Engineer: The target is a HotDog ACOT-type domain-containing protein from Bacillota, with this sequence: MNKLSSDSLIYISEVMMPHQANVAGNIHGGEIIKIMDSAAYASARRYARSNVVTARIDEVEFHLPIMIGDLVTCTAQVVYVGKSSMEVAVTVDVEDLETEGKKRALSAFFTMVALDKKGRPNPVACLELVTPEEKQAFAEGQKRYEAHKQRKRNK

The starting design is a 75-residue minibinder: GFEELGADVVEHRGRRYRVQVFLEEDEDYVFAVMRDQDGNRVLAIVTEEHPDHYEVTAFDEDGDPFRFVVPNADN

Modelled complex:
């Protein structure tokens, strides 16, 4: 049975606090990565309905710094699937709560692997592609998957 | 199927972590499963593969990255 990308949609929002930042007020990247991983985990777990683990994080793009007091919203959604692997697109949007500005601060792709109850790879459902944007995202995910396979062959 | 490639116990800032590195054989993903001493999941990413060890970056409770190696169990 195919599953929809939209059924895997996850939002996590958090206001950034001073203890998460360096002296300049920029939020440490590791704080953001942990929130992103939580969103990717939930998205992939919802899709697979089994345990999942993070295997890789790819194409991390830092667009803007994230500052103390910003509202961070992580959005995660499965955009490509292999056999037991899922590629979750994760974006981080920031809102300056004083000025109404919203900006994309960070994006990445998390590869999540589904596990059965015995800790073995768990095949995941095929992704049903509905919109042109979903079809394009899947095609881009296929390219990332092929690049991964090429890198392993050359090693 | 999964093949366990290595395992270790790592200490960082006075806490102990158990880490295992696996190969997912169908799609060739090398990944880490890591837990702290309380059994909580710890984010860990295999950042480099070498013939005799794997480089891993993990993130502690404060979100701070720390790096270590896991020896390959085969040699």
């Amino acid at each position: 049975m195919n599953k929809l990308s939209s059924d895997s949609l996850i939002y996590i929002s958090e206001v950034m606090m001073p203890h998460q930042a360096n002296v300049a007020g920029n939020i440490h990247g590791g704080e953001i990565i942990k929130i992103m991983d939580s969103a990717a985990y939930a998205s992939a777990r919802r899709y697979a309905r089994s345990n999942v683990v993070t295997a890789r994080i790819d194409e991390v793009e830092f667009h803007l710094p994230i500052m103390i007091g910003d509202l961070v919203t992580c959005t995660a959604q499965v955009v490509y699937v292999g056999k037991s692997s899922m590629e979750v697109a994760v974006t981080v949007d920031v809102e300056d709560l004083e000025t109404e500005g919203k900006k994309r601060a960070l994006s990445a792709f998390f590869t999540m692997v589904a596990l059965d109850k015995k800790g073995r790879p768990n095949p995941v459902a095929c992704l049903e592609l509905v919109t042109p944007e979903e079809k394009q995202a899947f095609a881009e995910g296929q390219k990332r998957y092929e690049a991964h396979k090429q890198r392993k062959r050359n090693k | 199927g999964f093949e366990e490639l290595g395992a270790d116990v790592v200490e960082h800032r006075g806490r102990r972590y158990r880490v295992q590195v696996f190969l997912e054989e169908d799609e060739d993903y090398v990944f880490a499963v890591m837990r702290d001493q309380d059994g909580n999941r710890v984010l860990a990413i295999v950042t480099e593969e070498h013939p005799d060890h794997y480089e891993v970056t993990a993130f502690d409770e404060d979100g701070d990255p720390f790096r270590f190696v896991v020896p390959n169990a085969d040699n």

How does it sit on the target?

Analyst: Everything said here about structures and binding comes from computational predictions, not measurements. The binder lays its strands and loops across the target. Its loop residue E27 reaches target K83, S84, S85 and Y145, while binder Y29, F31, L43 and I45 cover the target strand running from V53 to I57. Binder F2 and E24 rest against target P121, and binder F59 meets the helix carrying G30, I33 and K34. Binder D28, R41 and E49 form salt bridges with target K149, D37 and K152, respectively.

Engineer: Call the best design at each point the template, beginning with this one. What happens with E27→Q and V33→W together?

Analyst: Predicted binding is far weaker. In the template, E27 hydrogen-bonds to the target's K83–S85 backbone and to S85 and Y145, while V33 only grazes target V53. The mutant has no reliable pose, so its contacts are unknown, and neither substitution can be blamed alone.

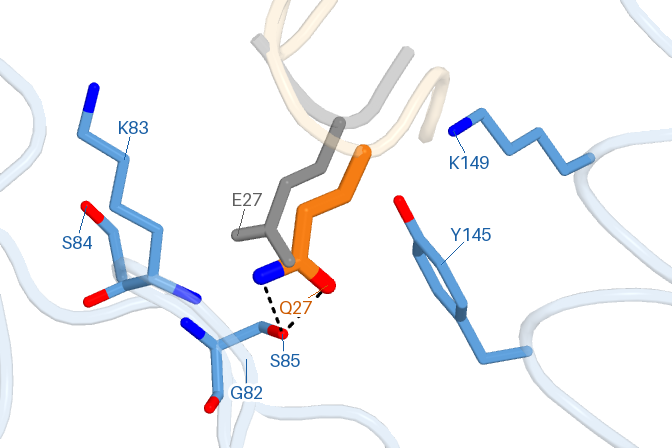
E27→Q beside target G82, K83, S84, S85, Y145 and K149, with the old side chain gray, the new one orange and the target's residues blue. Throughout, dashed lines are the polar contacts of just the one model drawn; the text goes by what most predictions agree on, which may be fewer bonds.

Engineer: What about D28→L?

Analyst: It strengthens predicted binding and enters the template. Leucine gives up the salt bridge to target K149 but keeps the backbone hydrogen bond to H148 and the packing against K152. A nonpolar side chain may suit the hydrocarbon stem of that lysine, though no new contact explains the gain.

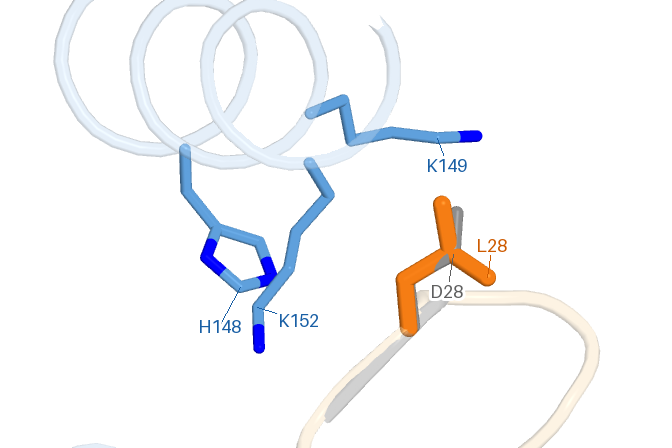
D28→L with target H148, K149 and K152.

Engineer: How does E27→V fare?

Analyst: Predicted binding is much weaker, and the mutant cannot be placed with confidence. Short, branched valine offers no side-chain hydrogen bonds, so it presumably cannot replace the glutamate's links to the target's K83–S85 stretch and Y145.

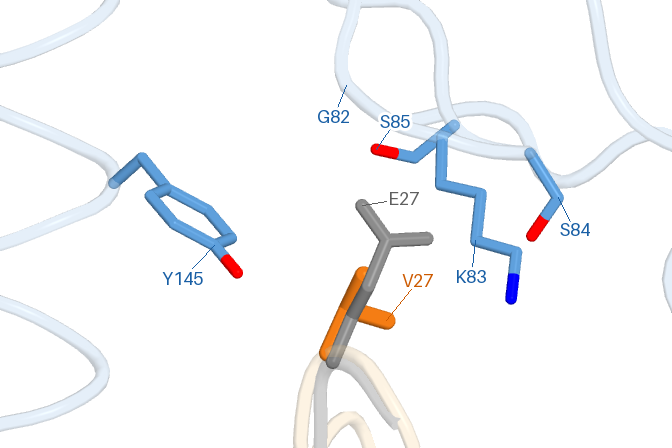
E27→V near target K83, S84, S85 and Y145.

Engineer: And L43→R?

Analyst: This mutant is predicted to bind more weakly. Leucine lies against target D37 and T54. Arginine trades that packing for a salt bridge to D37, while binder R41 loses its own bridge to the same residue. The arginines may be competing for one partner, and added packing by binder Y29 and F31 does not compensate.

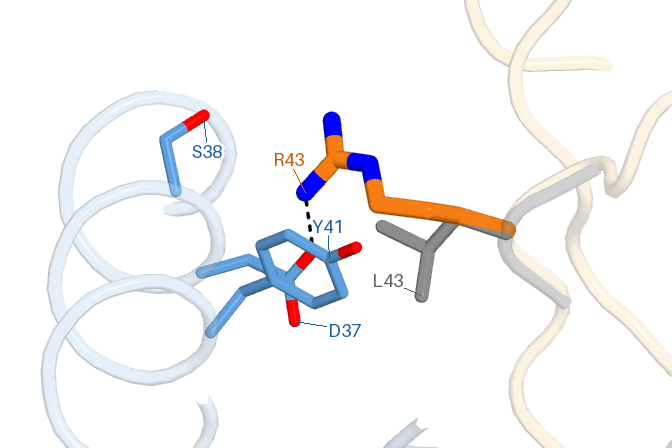
L43→R with target D37, S38 and Y41, the old binder laid onto the new pose.

Engineer: What does F2→M do?

Analyst: Predicted binding is stronger, so M2 is carried forward. Phenylalanine spreads over target V113, L115, G119, R120 and P121, whereas methionine touches only L115 and P121. Its flexible chain may fit this nonpolar patch more comfortably, although the contacts alone do not show why.

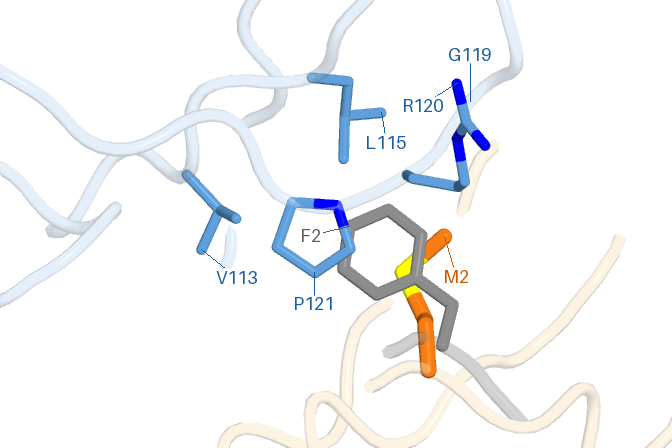
F2→M among target V113, L115, G119, R120 and P121.

Engineer: How about E24→F?

Analyst: It weakens predicted binding sharply. Glutamate contacts just target P121. The ring adds S84 and V113, but binder E27 loses a hydrogen bond to S84. One possibility is that the ring crowds the target loop that E27 holds.

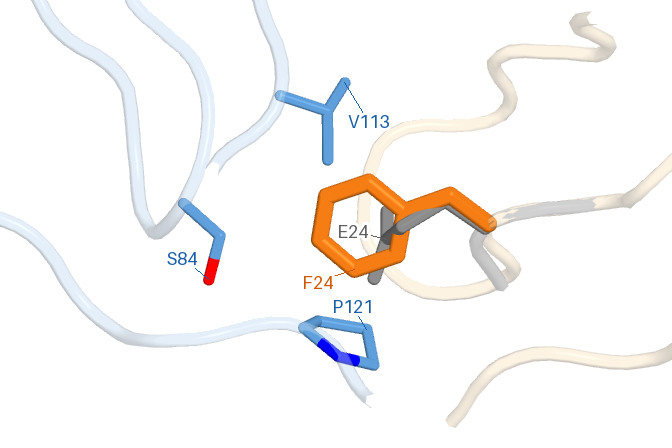
E24→F beside target S84, V113 and P121.

Engineer: What comes of D62→H?

Analyst: Predicted binding is essentially unchanged, and the template keeps D62. Either side chain only brushes target E31 and K34, which suggests that this loop position is too peripheral for the swap to matter.

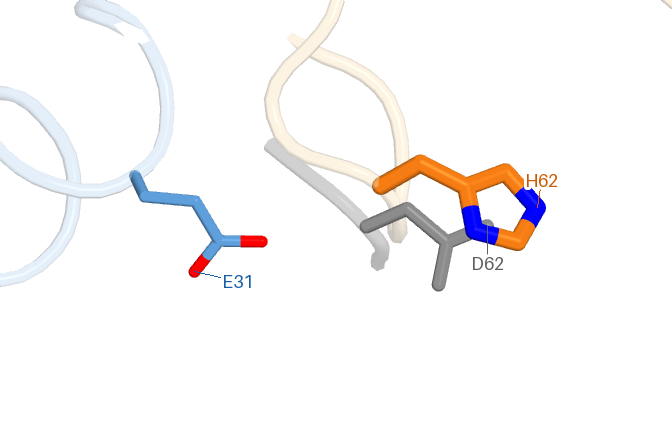
D62→H near target E31.

Engineer: And E49→W?

Analyst: The prediction is weaker binding. The glutamate's salt bridge with target K152 gives way to tryptophan packing against K155. Contact with that terminal, probably mobile residue seems a poor exchange for a charge pair on the helix.

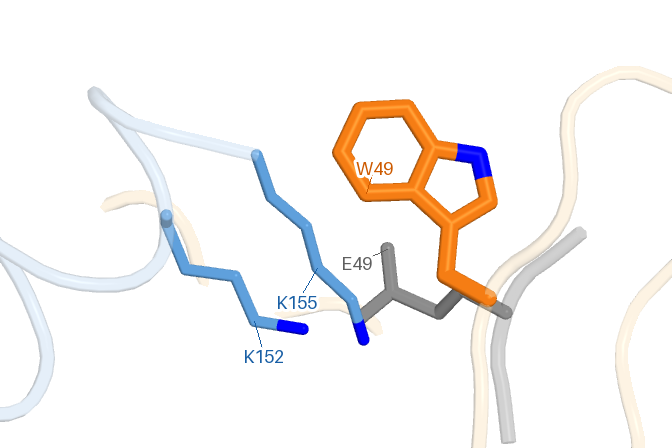
E49→W with target K152 and K155.

Engineer: What about E27→K combined with Y29→F?

Analyst: Together they make predicted binding far weaker. The lysine makes none of the glutamate's hydrogen bonds and merely skims target K152. F29 keeps most of the tyrosine's packing, on target R56, S85, T111 and H148, losing A55 and adding Y145. The charge reversal is the likelier cause, but this mutant does not separate the substitutions.

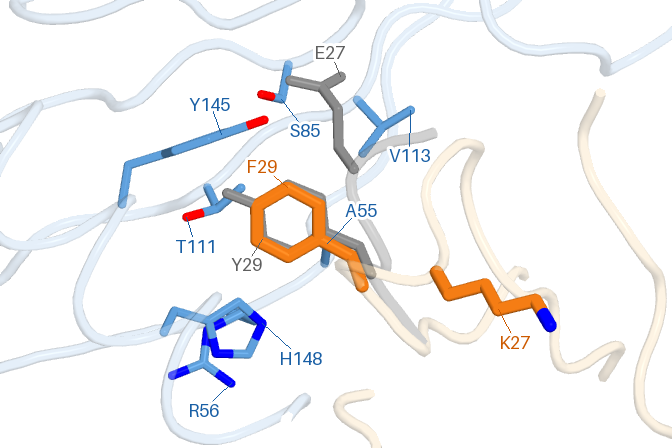
Y29→F and E27→K with target A55, R56, S85, T111, Y145 and H148.

Engineer: How does E24→L turn out?

Analyst: Predicted binding strengthens, and the template takes L24. Leucine keeps the contact with target P121 and adds V113 without pressing on S84. Elsewhere, binder Y29 gains target Y145 and binder V33 gains target V53, though E27 loses some contacts along the target's G82–S85 stretch. A medium-sized aliphatic side chain plausibly suits valine and proline better than a carboxylate does.

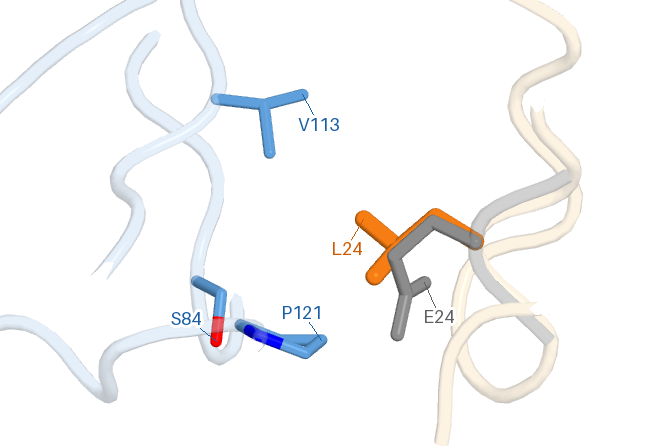
E24→L beside target S84, V113 and P121.

Engineer: And L24→Y, from that template?

Analyst: Binding is predicted to be weaker. Tyrosine retains target V113 and P121, and also packs against S84 and hydrogen-bonds to it, while binder Y29 loses target Y145. The ring may be too bulky here, with the hydroxyl's bond offsetting only part of the cost.

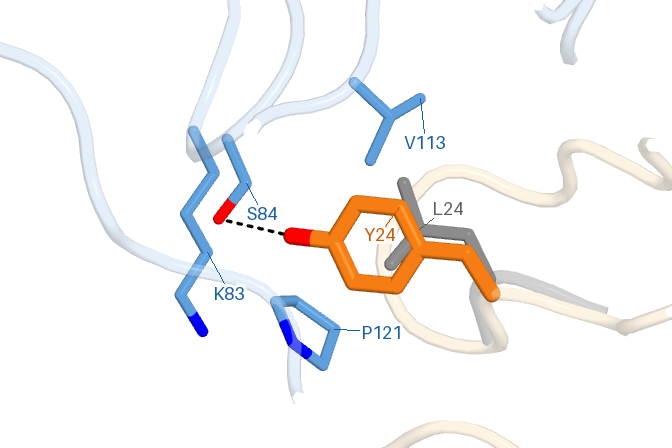
L24→Y with target K83, S84, V113 and P121.

Engineer: What happens with L43→N?

Analyst: It also weakens predicted binding. Asparagine hardly reaches target D37 and loses the leucine's contact with T54, and binder R41 again loses its salt bridge to D37. Taken with the arginine mutant, this suggests that leucine both supplies nonpolar packing and helps keep R41 in place.

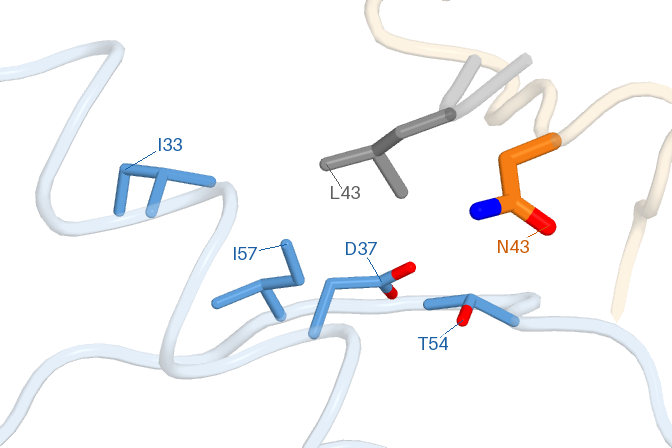
L43→N among target I33, D37, T54 and I57.

Engineer: How do F59→Y and D64→H fare together?

Analyst: The pair gives stronger predicted binding, and both join the template. F59 at this stage touches target G30 and I33, and tyrosine extends that to K34. D64 has no steady partner, whereas histidine packs against target H28 and hydrogen-bonds to it. Rings with polar groups seem to suit this partly polar surface, but either substitution or both could be responsible.

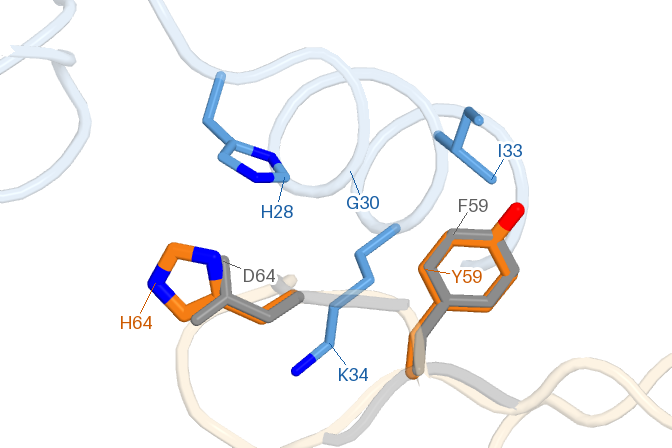
F59→Y and D64→H with target H28, G30, I33 and K34.

Engineer: What about G63→A?

Analyst: Predicted binding stays about level, so G63 remains. Alanine turns glancing contacts with target G30, E31 and K34 into packing, but binder E61 loses its backbone hydrogen bond to K34. The gain and loss may cancel.

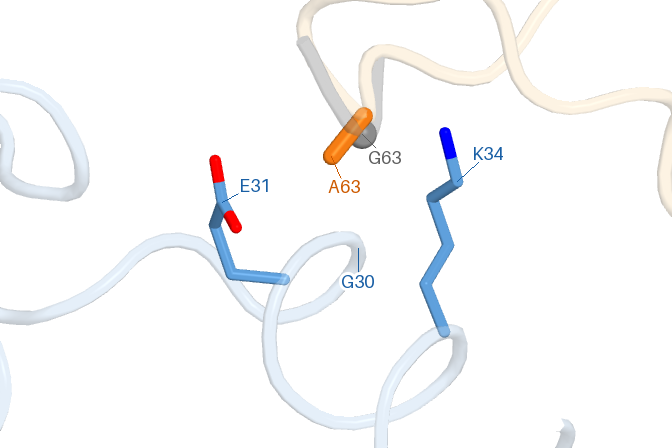
G63→A beside target G30, E31 and K34.

Engineer: And E27→M?

Analyst: Predicted binding is far weaker. Methionine still lies against target Y145, but all the hydrogen bonds at this position disappear, as does the salt bridge from binder D26 to target K83. Since methionine has a similar reach to glutamate, the site appears to need the carboxylate itself, which can accept bonds from backbone amides and hydroxyls.

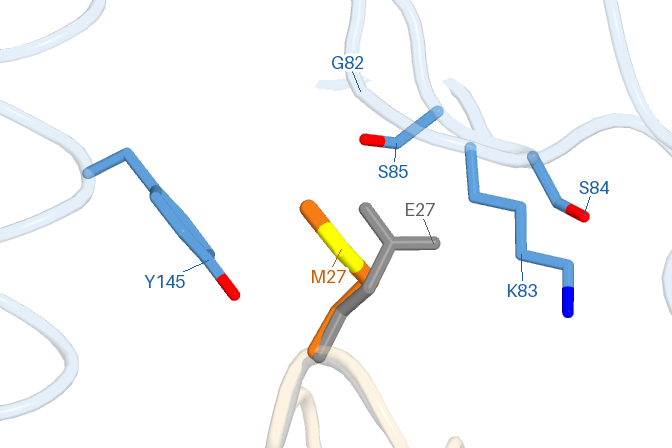
E27→M near target K83, S84, S85 and Y145.

Engineer: What does A32→W do?

Analyst: It makes predicted binding much weaker. Alanine scarcely meets target V53 and T54, and tryptophan only grazes T54. Meanwhile, binder E27 loses its backbone bond to target H148, and binder V33 and R41 lose their packing on target V53 and Y41, respectively. The bulk may disturb the binder's own structure or how it seats.

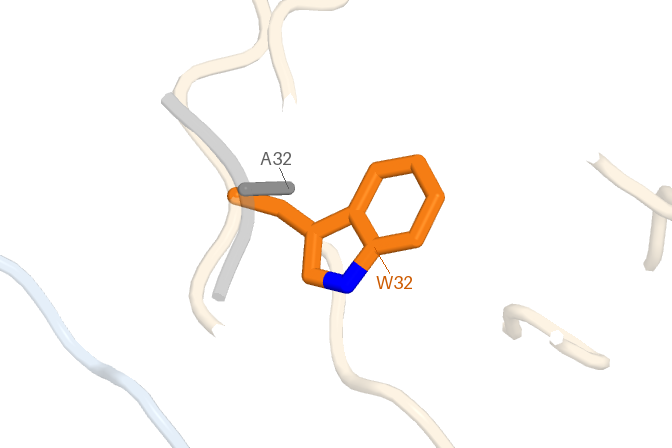
A32→W, with no target residue close enough to be drawn.

Engineer: How about L24→F?

Analyst: The mutant's predicted binding is far weaker. Phenylalanine keeps the leucine's contacts with target V113 and P121 and adds S84, while binder V33 loses target V53. Each aromatic mutant at this position presses on S84, which fits the idea of crowding, and this ring has no hydroxyl to compensate.

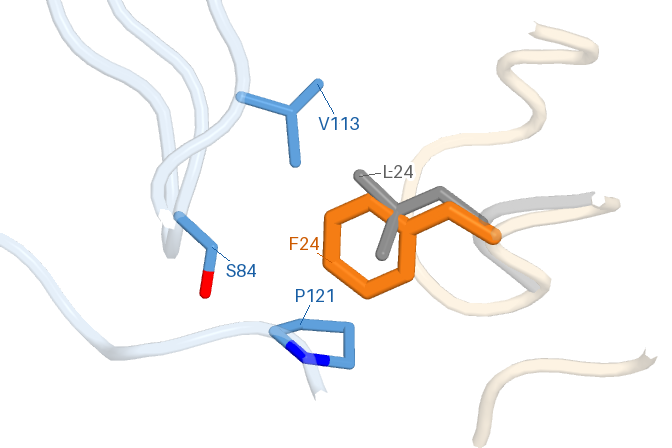
L24→F beside target S84, V113 and P121.

Engineer: Which design is best overall?

Analyst: It is the template carrying F2→M, E24→L, D28→L, F59→Y and D64→H. Its predicted binding is far stronger than the starting design's, and its interface is modelled with confidence. Its sequence is: GMEELGADVVEHRGRRYRVQVFLLEDELYVFAVMRDQDGNRVLAIVTEEHPDHYEVTAYDEDGHPFRFVVPNADN

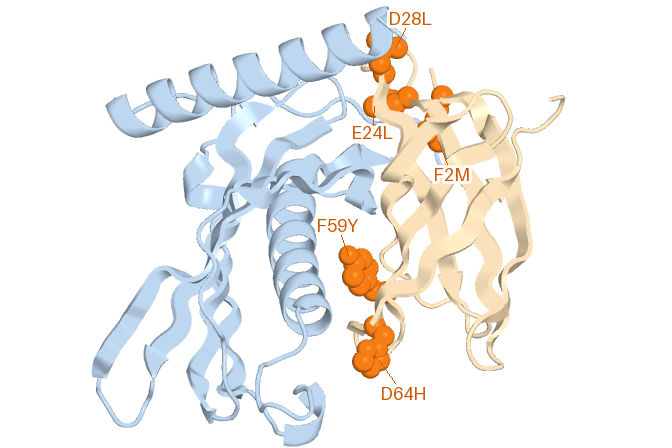
The whole final complex, with the target pale blue, the binder pale orange and the side chains that differ from the start as orange spheres.

Engineer: What does this target want from a binder?

Analyst: Above all, the predictions favor glutamate at binder position 27, hydrogen-bonded to the target's K83–S85 stretch and Y145. They favor medium-sized nonpolar side chains at several sites: M2 and L24 on the target's V113, L115 and P121 patch, L28 against target K152, and L43 against target D37 and T54. Glutamate at binder position 49 supplies a charge partner for K152, and binder Y59 and H64 are favored as a pair along the target's H28–K34 region. Binder Y29, F31, R41 and I45 line the central target strand, though no mutant tests any of them alone.

The predictions argue against removing the carboxylate at binder position 27, placing aromatic rings at 24, putting arginine or asparagine at 43, and using tryptophan at 32 or 49. Extra contacts alone are a poor guide, because the favored side chains seem to be those that fit the available space while leaving the main polar anchors in place.